# Shaping a helical minibinder against the sigma factor CnrH

The target is the RNA polymerase sigma factor CnrH from Pirellulaceae, or possibly one domain of it: MTFLRDRDLATFEQIVAAHETAVRAFVAVRIDDPFEAHDLAQEVFLLLWRRLEEIDLDQPLRPWLLAVAMNLVRQHRRKSRATPIGGNDGVLELLHDRIDSSDVVDGPVFVALERCLGKLDEAARQLIRWRYEDGLVIREICQRVGSGHSVVTMKLHRLRSLLFDCIQTNTQEAS

The starting design is a 66-residue minibinder: MSLKEEYEELVEFFGRIYKRARELGYSSRERAKLLLLMSIEFEERFFSESDEGYDEDDFIDYIASA

This is the structural model for those sequences.
Amino acid sequence: MTFLRDRDLATFEQIVAAHETAVRAFVAVRIDDPFEAHDLAQEVFLLLWRRLEEIDLDQPLRPWLLAVAMNLVRQHRRKSRATPIGGNDGVLELLHDRIDSSDVVDGPVFVALERCLGKLDEAARQLIRWRYEDGLVIREICQRVGSGHSVVTMKLHRLRSLLFDCIQTNTQEAS
Amino acid sequence: MSLKEEYEELVEFFGRIYKRARELGYSSRERAKLLLLMSIEFEERFFSESDEGYDEDDFIDYIASA
């Protein structure tokens, strides 16, 4: 359809005029910073422009635009919760990538987790098994190790933080 | 979105993933690794040493019951 390239700008401008207010309102109620909300809404329309030839213009366009906007809002929320020093939401992003696949417990992150679990001493691995494989509640674990509730919860917290850092390192090395 | 709404969305998303892993027949050991990853991600988003976050026990119970 060669004539569509000659009219792509006019078509794009008509779509923006029809949908910009709805897209901006959708983003604004979900993003607190008005500058970031403005930028995300603009990004929705930049994605529209780049994919204009892929879109079926005979179908309702607003659901597609709002789906794109929602994806950008989710991506923004992951970034805004990361630490300033090179933080990312690697585990959450991996799980987002797997929700539509048949292999939810397979892939590089699970290989990395297995390696990282292997680096823990046996007491730490046993604590993980009790909590996550055997399904013990914290009180039951306290009884087994002879420690108070806050001691056990802080140990688990430190182990989860250590595993997070280890997994990040091991998945980046596989690149 | 409020912190409560973020928590509820994350719990629902993780619940769908955990339910899918059960439906696919993954062992309790494989599902334990999945729960551990979910707990790691939950902690990066919601736990605070100032005791204002959501309880990890409640989070795991909600996910495993999905």

The site is largely helical. Binder helix 1 lies against target Leu92, Leu95 and Ile99, while helix 2 crosses a hydrophobic surface that includes target Phe110, Leu113, Tyr132 and Phe164. Acidic residues on helix 3 meet target Arg131 and Arg160. Every structure and outcome here is a computational prediction, not a laboratory measurement.

## Helix 2 and its neighbours

The first candidate, E43Q, ranks better than the start and becomes the running best. Binder Glu43 forms a salt bridge with target Arg160 and a hydrogen bond with His157. Gln43 gives up the charge pair but hydrogen-bonds to target Arg160, Ser161 and the backbone of His157. An amide can both donate and accept hydrogen bonds, which may suit this polar patch better than a carboxylate.

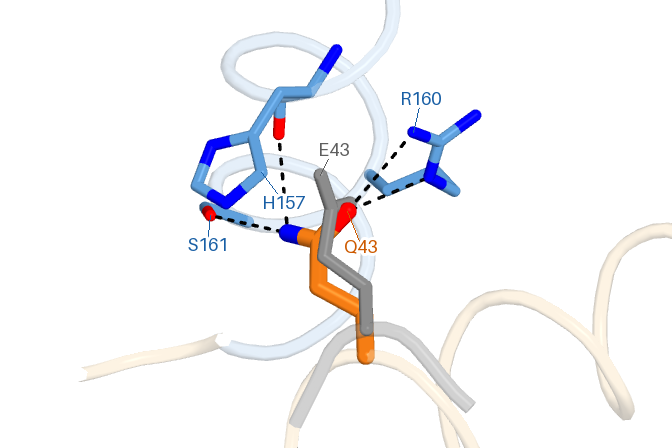
E43Q beside target His157, Arg160 and Ser161, with the old side chain gray, the new one orange and target residues blue. In every panel, a dashed line is a polar contact in that particular model; the text goes by what most predictions agree on, which may be fewer bonds.

With L24A+S28P, predicted binding is essentially unchanged, and neither mutation is kept. Binder Leu24 only grazes target Ser102, and Ala24 is similarly marginal at Asp100. Pro28 loses the serine's faint contact with target Glu133. The binder shifts, bringing its Ala21 against target Ile99, so little seems to be lost overall.

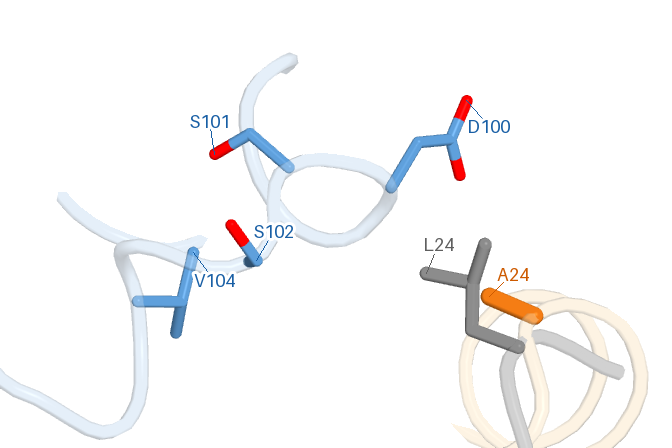
L24A near target Asp100, Ser101, Ser102 and Val104.

K33F+L37P+E49Y is predicted to destabilize the complex severely. Binder Phe33 reaches target Leu113 and Leu117 but cannot replace the lysine's salt bridge to Glu114. Binder Leu37 nestles among target Val91, Val109, Phe110 and Leu113, whereas Pro37 meets only Phe164 in a shifted pose. Tyr49 loses a slight contact with target Arg77. Proline inside a helix is a natural suspect, though the mutations' effects cannot be separated.

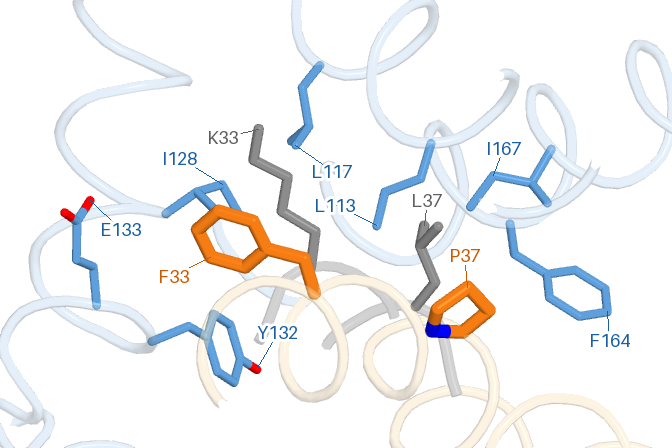
K33F+L37P, with the old binder laid onto the new pose, near target Leu113, Leu117 and Phe164.

E41I ranks level with the running best and is set aside. Binder Glu41 skims target Ile85, Val91 and Leu92, while isoleucine settles against Asn88 and Val91. Elsewhere, binder Leu36 gains target Leu117 but binder Leu37 loses Leu113, so gains and losses may cancel.

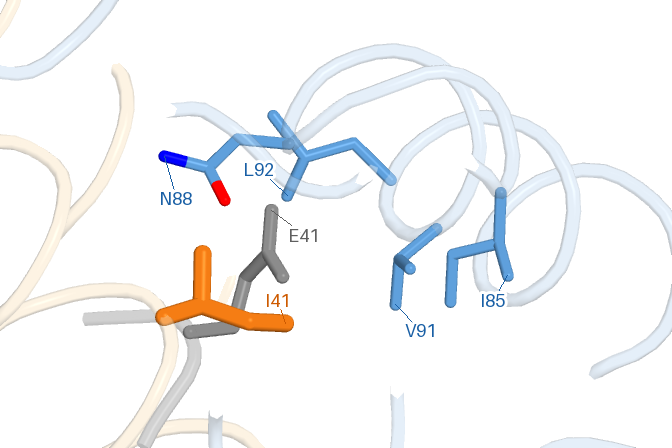
E41I among target Ile85, Asn88, Val91 and Leu92.

Predicted binding is sharply reduced by F14V+I40S+Q43L. The smaller Val14 keeps target Leu92 but loses Leu95. Binder Ile40 rests on target Arg160, Leu163 and Phe164, of which serine retains only Phe164. Leu43 still touches target His157, but its side chain cannot make glutamine's hydrogen bonds. The pose moves, and any of these losses could contribute.

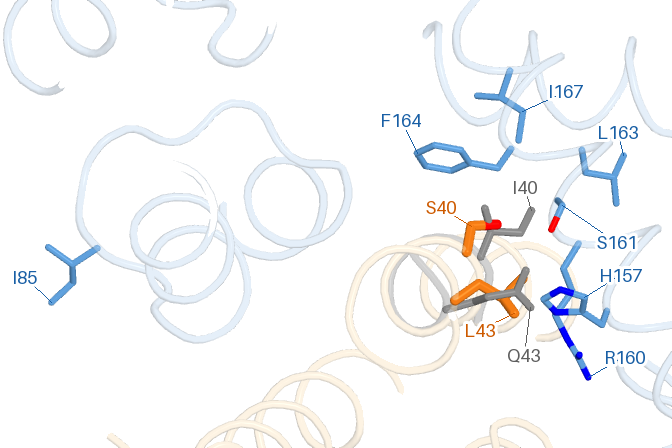
I40S+Q43L facing target His157, Arg160, Ser161, Leu163 and Phe164.

## Helix 1 and the edges of the site

F13E+E30D is predicted to stabilize the complex, and both mutations join E43Q in the running best. Binder Phe13 spans target Leu92, Leu95, His96 and Ile99, while Glu13 touches only Leu92. Asp30 sits more firmly on target Val105 than the longer glutamate does.

Shedding aromatic contacts is not an obvious gain, but the binder also repositions. Its Phe14 reaches target Val91, its Ala21 meets Ile99, and its Tyr26 hydrogen-bonds to the backbone of Ser101. This new seating may explain the improvement, which cannot be assigned to either mutation alone.

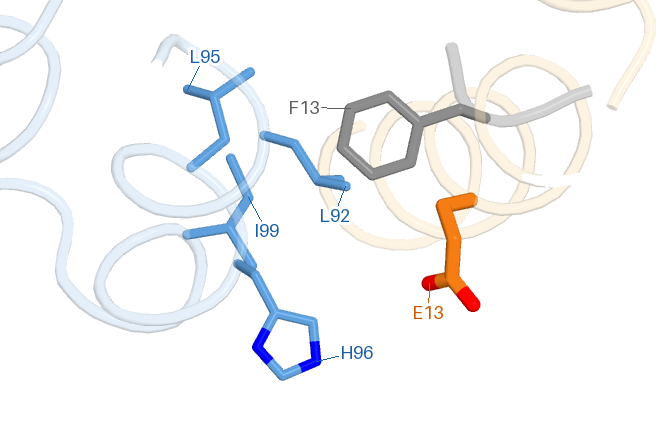
F13E beside target Leu92, Leu95, His96 and Ile99.

L3V+F47E leaves predicted binding about the same and is not carried forward. Val3 loses the leucine's glancing contact with target Arg78. In the loop after helix 2, Glu47 trades the phenylalanine's packing against Arg78 for a hydrogen bond to target His157. Binder Gln43 loses a bond to that same histidine, suggesting an exchange with no net benefit.

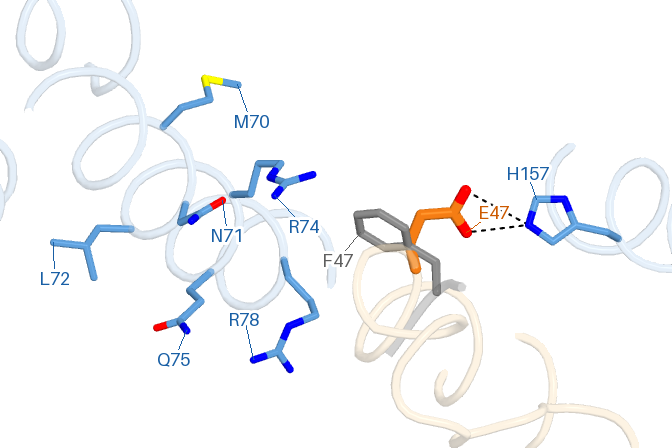
F47E with target residues including Arg74, Arg78 and His157.

L24A, now on its own, ranks far worse. In the running best, binder Leu24 leans on target Asp100; with alanine, the binder cannot be placed reliably, so there are no new contacts to interpret. The leucine may matter more since the pose changed, or S28P may have compensated in the earlier candidate.

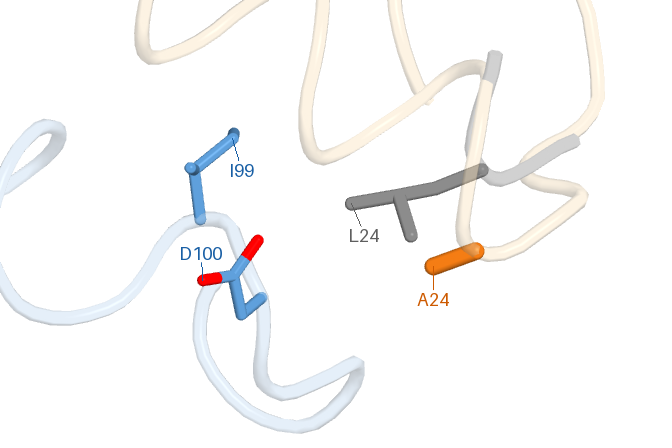
The L24A variant laid onto the earlier design's pose, beside target Ile99 and Asp100.

R20L makes no clear difference to the ranking, so arginine stays. Binder Arg20 lies against target Ile99 and pairs with Asp100. Leucine keeps only the Ile99 contact, which suggests that this salt bridge is dispensable.

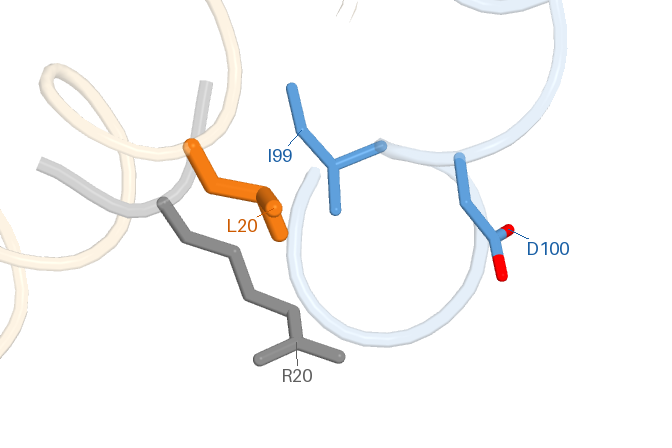
R20L next to target Ile99 and Asp100.

## Along helix 2 and into the loop

For S28M+E44W, predicted binding holds steady and the running best stands. Met28 makes fuller contact with target Glu133 than serine does. Trp44 retains the glutamate's contact with target Phe164 and adds Arg78 and Pro84, while binder Leu37 loses target Val91. Covering more surface brings no evident advantage here.

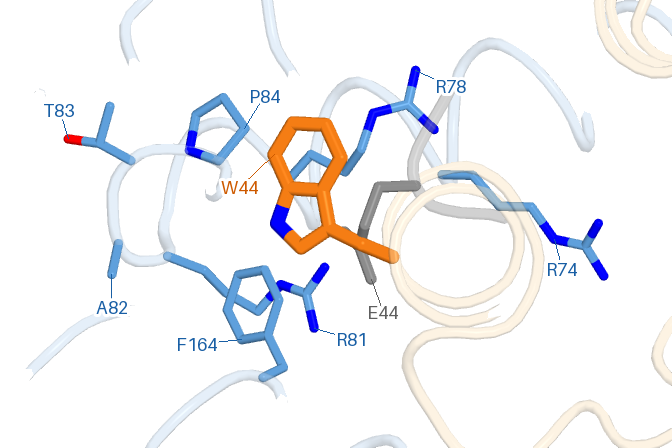
E44W near target Arg78, Pro84 and Phe164.

I17V+L37P ranks far below the running best. Binder Ile17 normally fits against target Leu95, His96 and Ile99, and Leu37 occupies the patch around target Phe110. Neither replacement holds a lasting contact, and the binder adopts a different pose. Proline lacks the backbone NH that a helix uses for hydrogen bonding, so it may distort helix 2, though shortening Ile17 could also contribute.

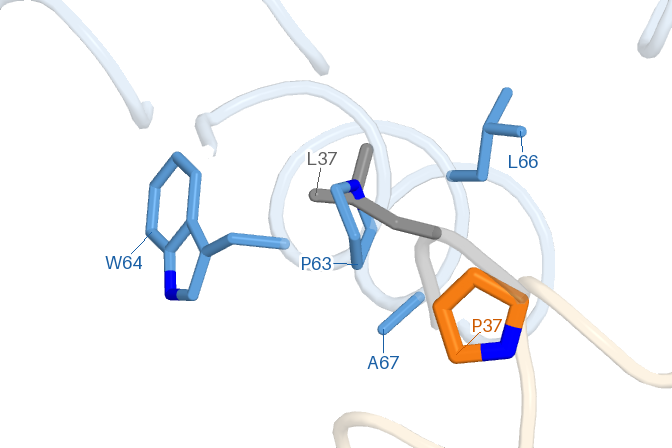
L37P, with the old binder laid onto the new pose, near target Pro63, Trp64, Leu66 and Ala67.

The single mutation L37N is predicted to destabilize the complex greatly. Of the leucine's target partners, Val91, Val109, Phe110 and Leu113, asparagine keeps only Phe110. The binder slides, and its Leu10, Phe14 and Ala21 lose contacts too. Asparagine is close to leucine in size but polar, so this position probably needs a hydrophobic, helix-friendly side chain. That reading also fits both proline candidates.

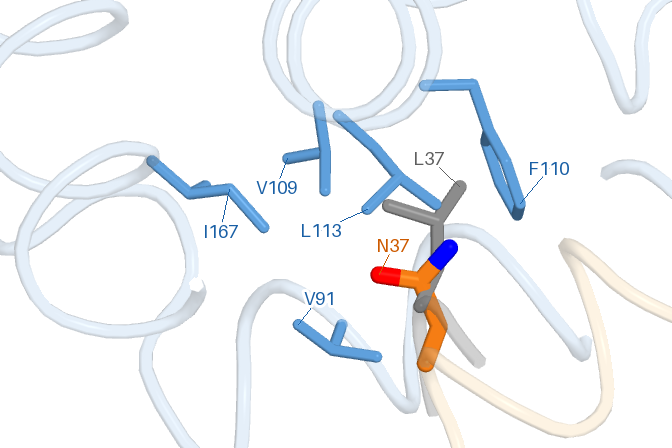
L37N among target Val91, Val109, Phe110, Leu113 and Ile167.

E44S+F47W+S50Y improves predicted binding, and all three mutations enter the running best. Ser44 only brushes target Arg81 and Phe164, loosening the glutamate's contact with the latter. Trp47 lies against target Arg77 and His157, where phenylalanine met Arg78. Tyr50 just reaches target Arg77 and Thr153 from a position that had no stable partner.

Tryptophan's broad ring often pairs well with arginine and histidine, making it a plausible contributor, but no candidate tests it alone.

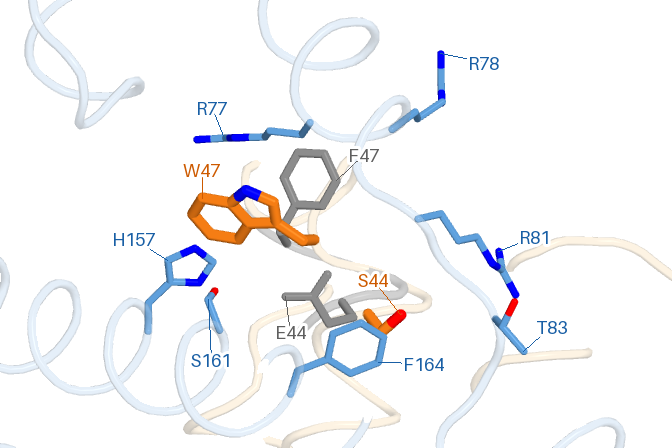
F47W+E44S near target Arg77, Arg78, Arg81, His157 and Phe164.

## Around target Val91 and Tyr132

F14L+L35A ranks much worse. Leu14 keeps target Leu92 but lacks the phenylalanine's contact with Val91, and Ala35 hardly reaches target Tyr132, on which leucine rests. Binder Arg29 also loses its salt bridge to target Glu114. Both mutations remove hydrophobic bulk, and either or both could be responsible.

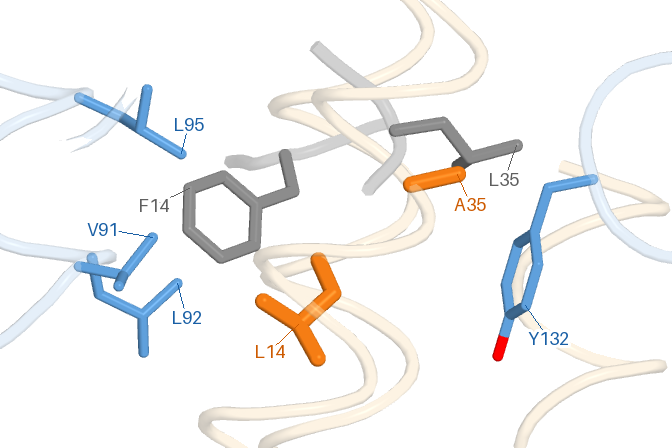
F14L+L35A with target Val91, Leu92, Leu95 and Tyr132.

E41I, applied to the current running best, greatly reduces predicted binding. Binder Glu41 contacts target Val91, and isoleucine again meets Asn88 and Val91, so the local contacts do not explain why this outcome differs from the earlier one. The cause may lie farther away: binder Phe14, Lys33 and Leu34 lose target Val91, Leu113 and Ile99, respectively.

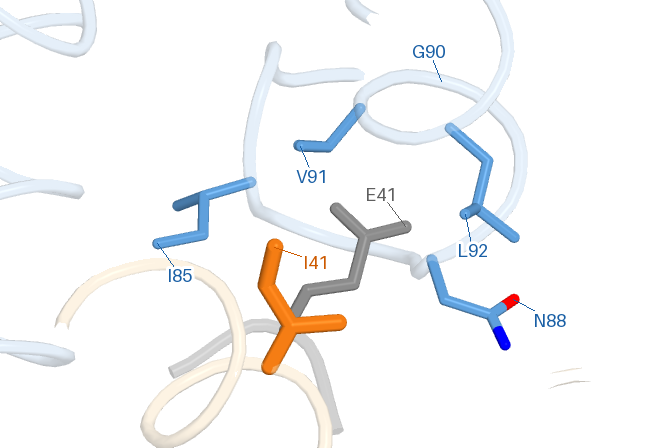
E41I beside target Ile85, Asn88, Gly90, Val91 and Leu92.

## The whole interface

The overall best design carries F13E+E30D+E43Q+E44S+F47W+S50Y. It ranks far better than the start, and its interface is predicted with confidence.

Its sequence is: MSLKEEYEELVEEFGRIYKRARELGYSSRDRAKLLLLMSIEFQSRFWSEYDEGYDEDDFIDYIASA

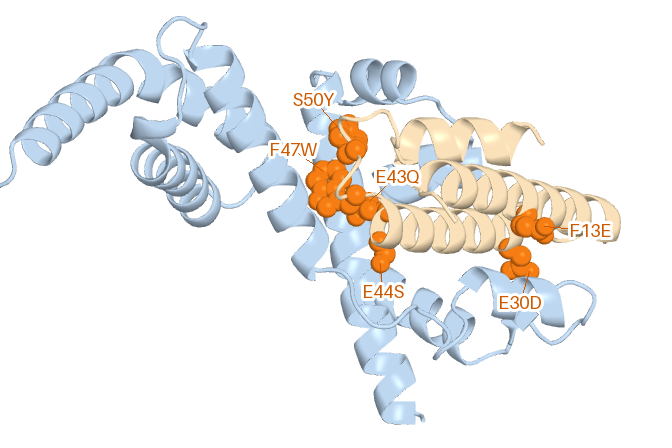
The final complex, with the target pale blue, the binder pale orange and side chains that differ from the start as orange spheres.

The predictions favor a hydrophobic face on helix 2. The clearest case is binder Leu37, against target Val109, Phe110 and Leu113. Binder Leu36 is also deeply engaged, though untested. Bulky nonpolar residues appear preferable at binder positions 35 and 40, and at 14 and 17 on helix 1, although that evidence comes from combined mutations. Leu24 is worth keeping where it meets target Asp100.

At the polar edge, the predictions favor glutamine at binder position 43, hydrogen-bonding to target His157, Arg160 and Ser161. They also favor binder Glu13 with Asp30, and Trp47 with Ser44 and Tyr50, as groups. Complementary charges surround the modelled core: binder Arg29 and Lys33 pair with target Glu114, while acidic residues in the loop and helix 3 meet target arginines.

The changes to avoid are proline or a polar residue such as asparagine at binder position 37, trimming the hydrophobic side chains, and isoleucine at 41 in the final setting. A mutation that looks neutral in one design needs checking again once other positions change.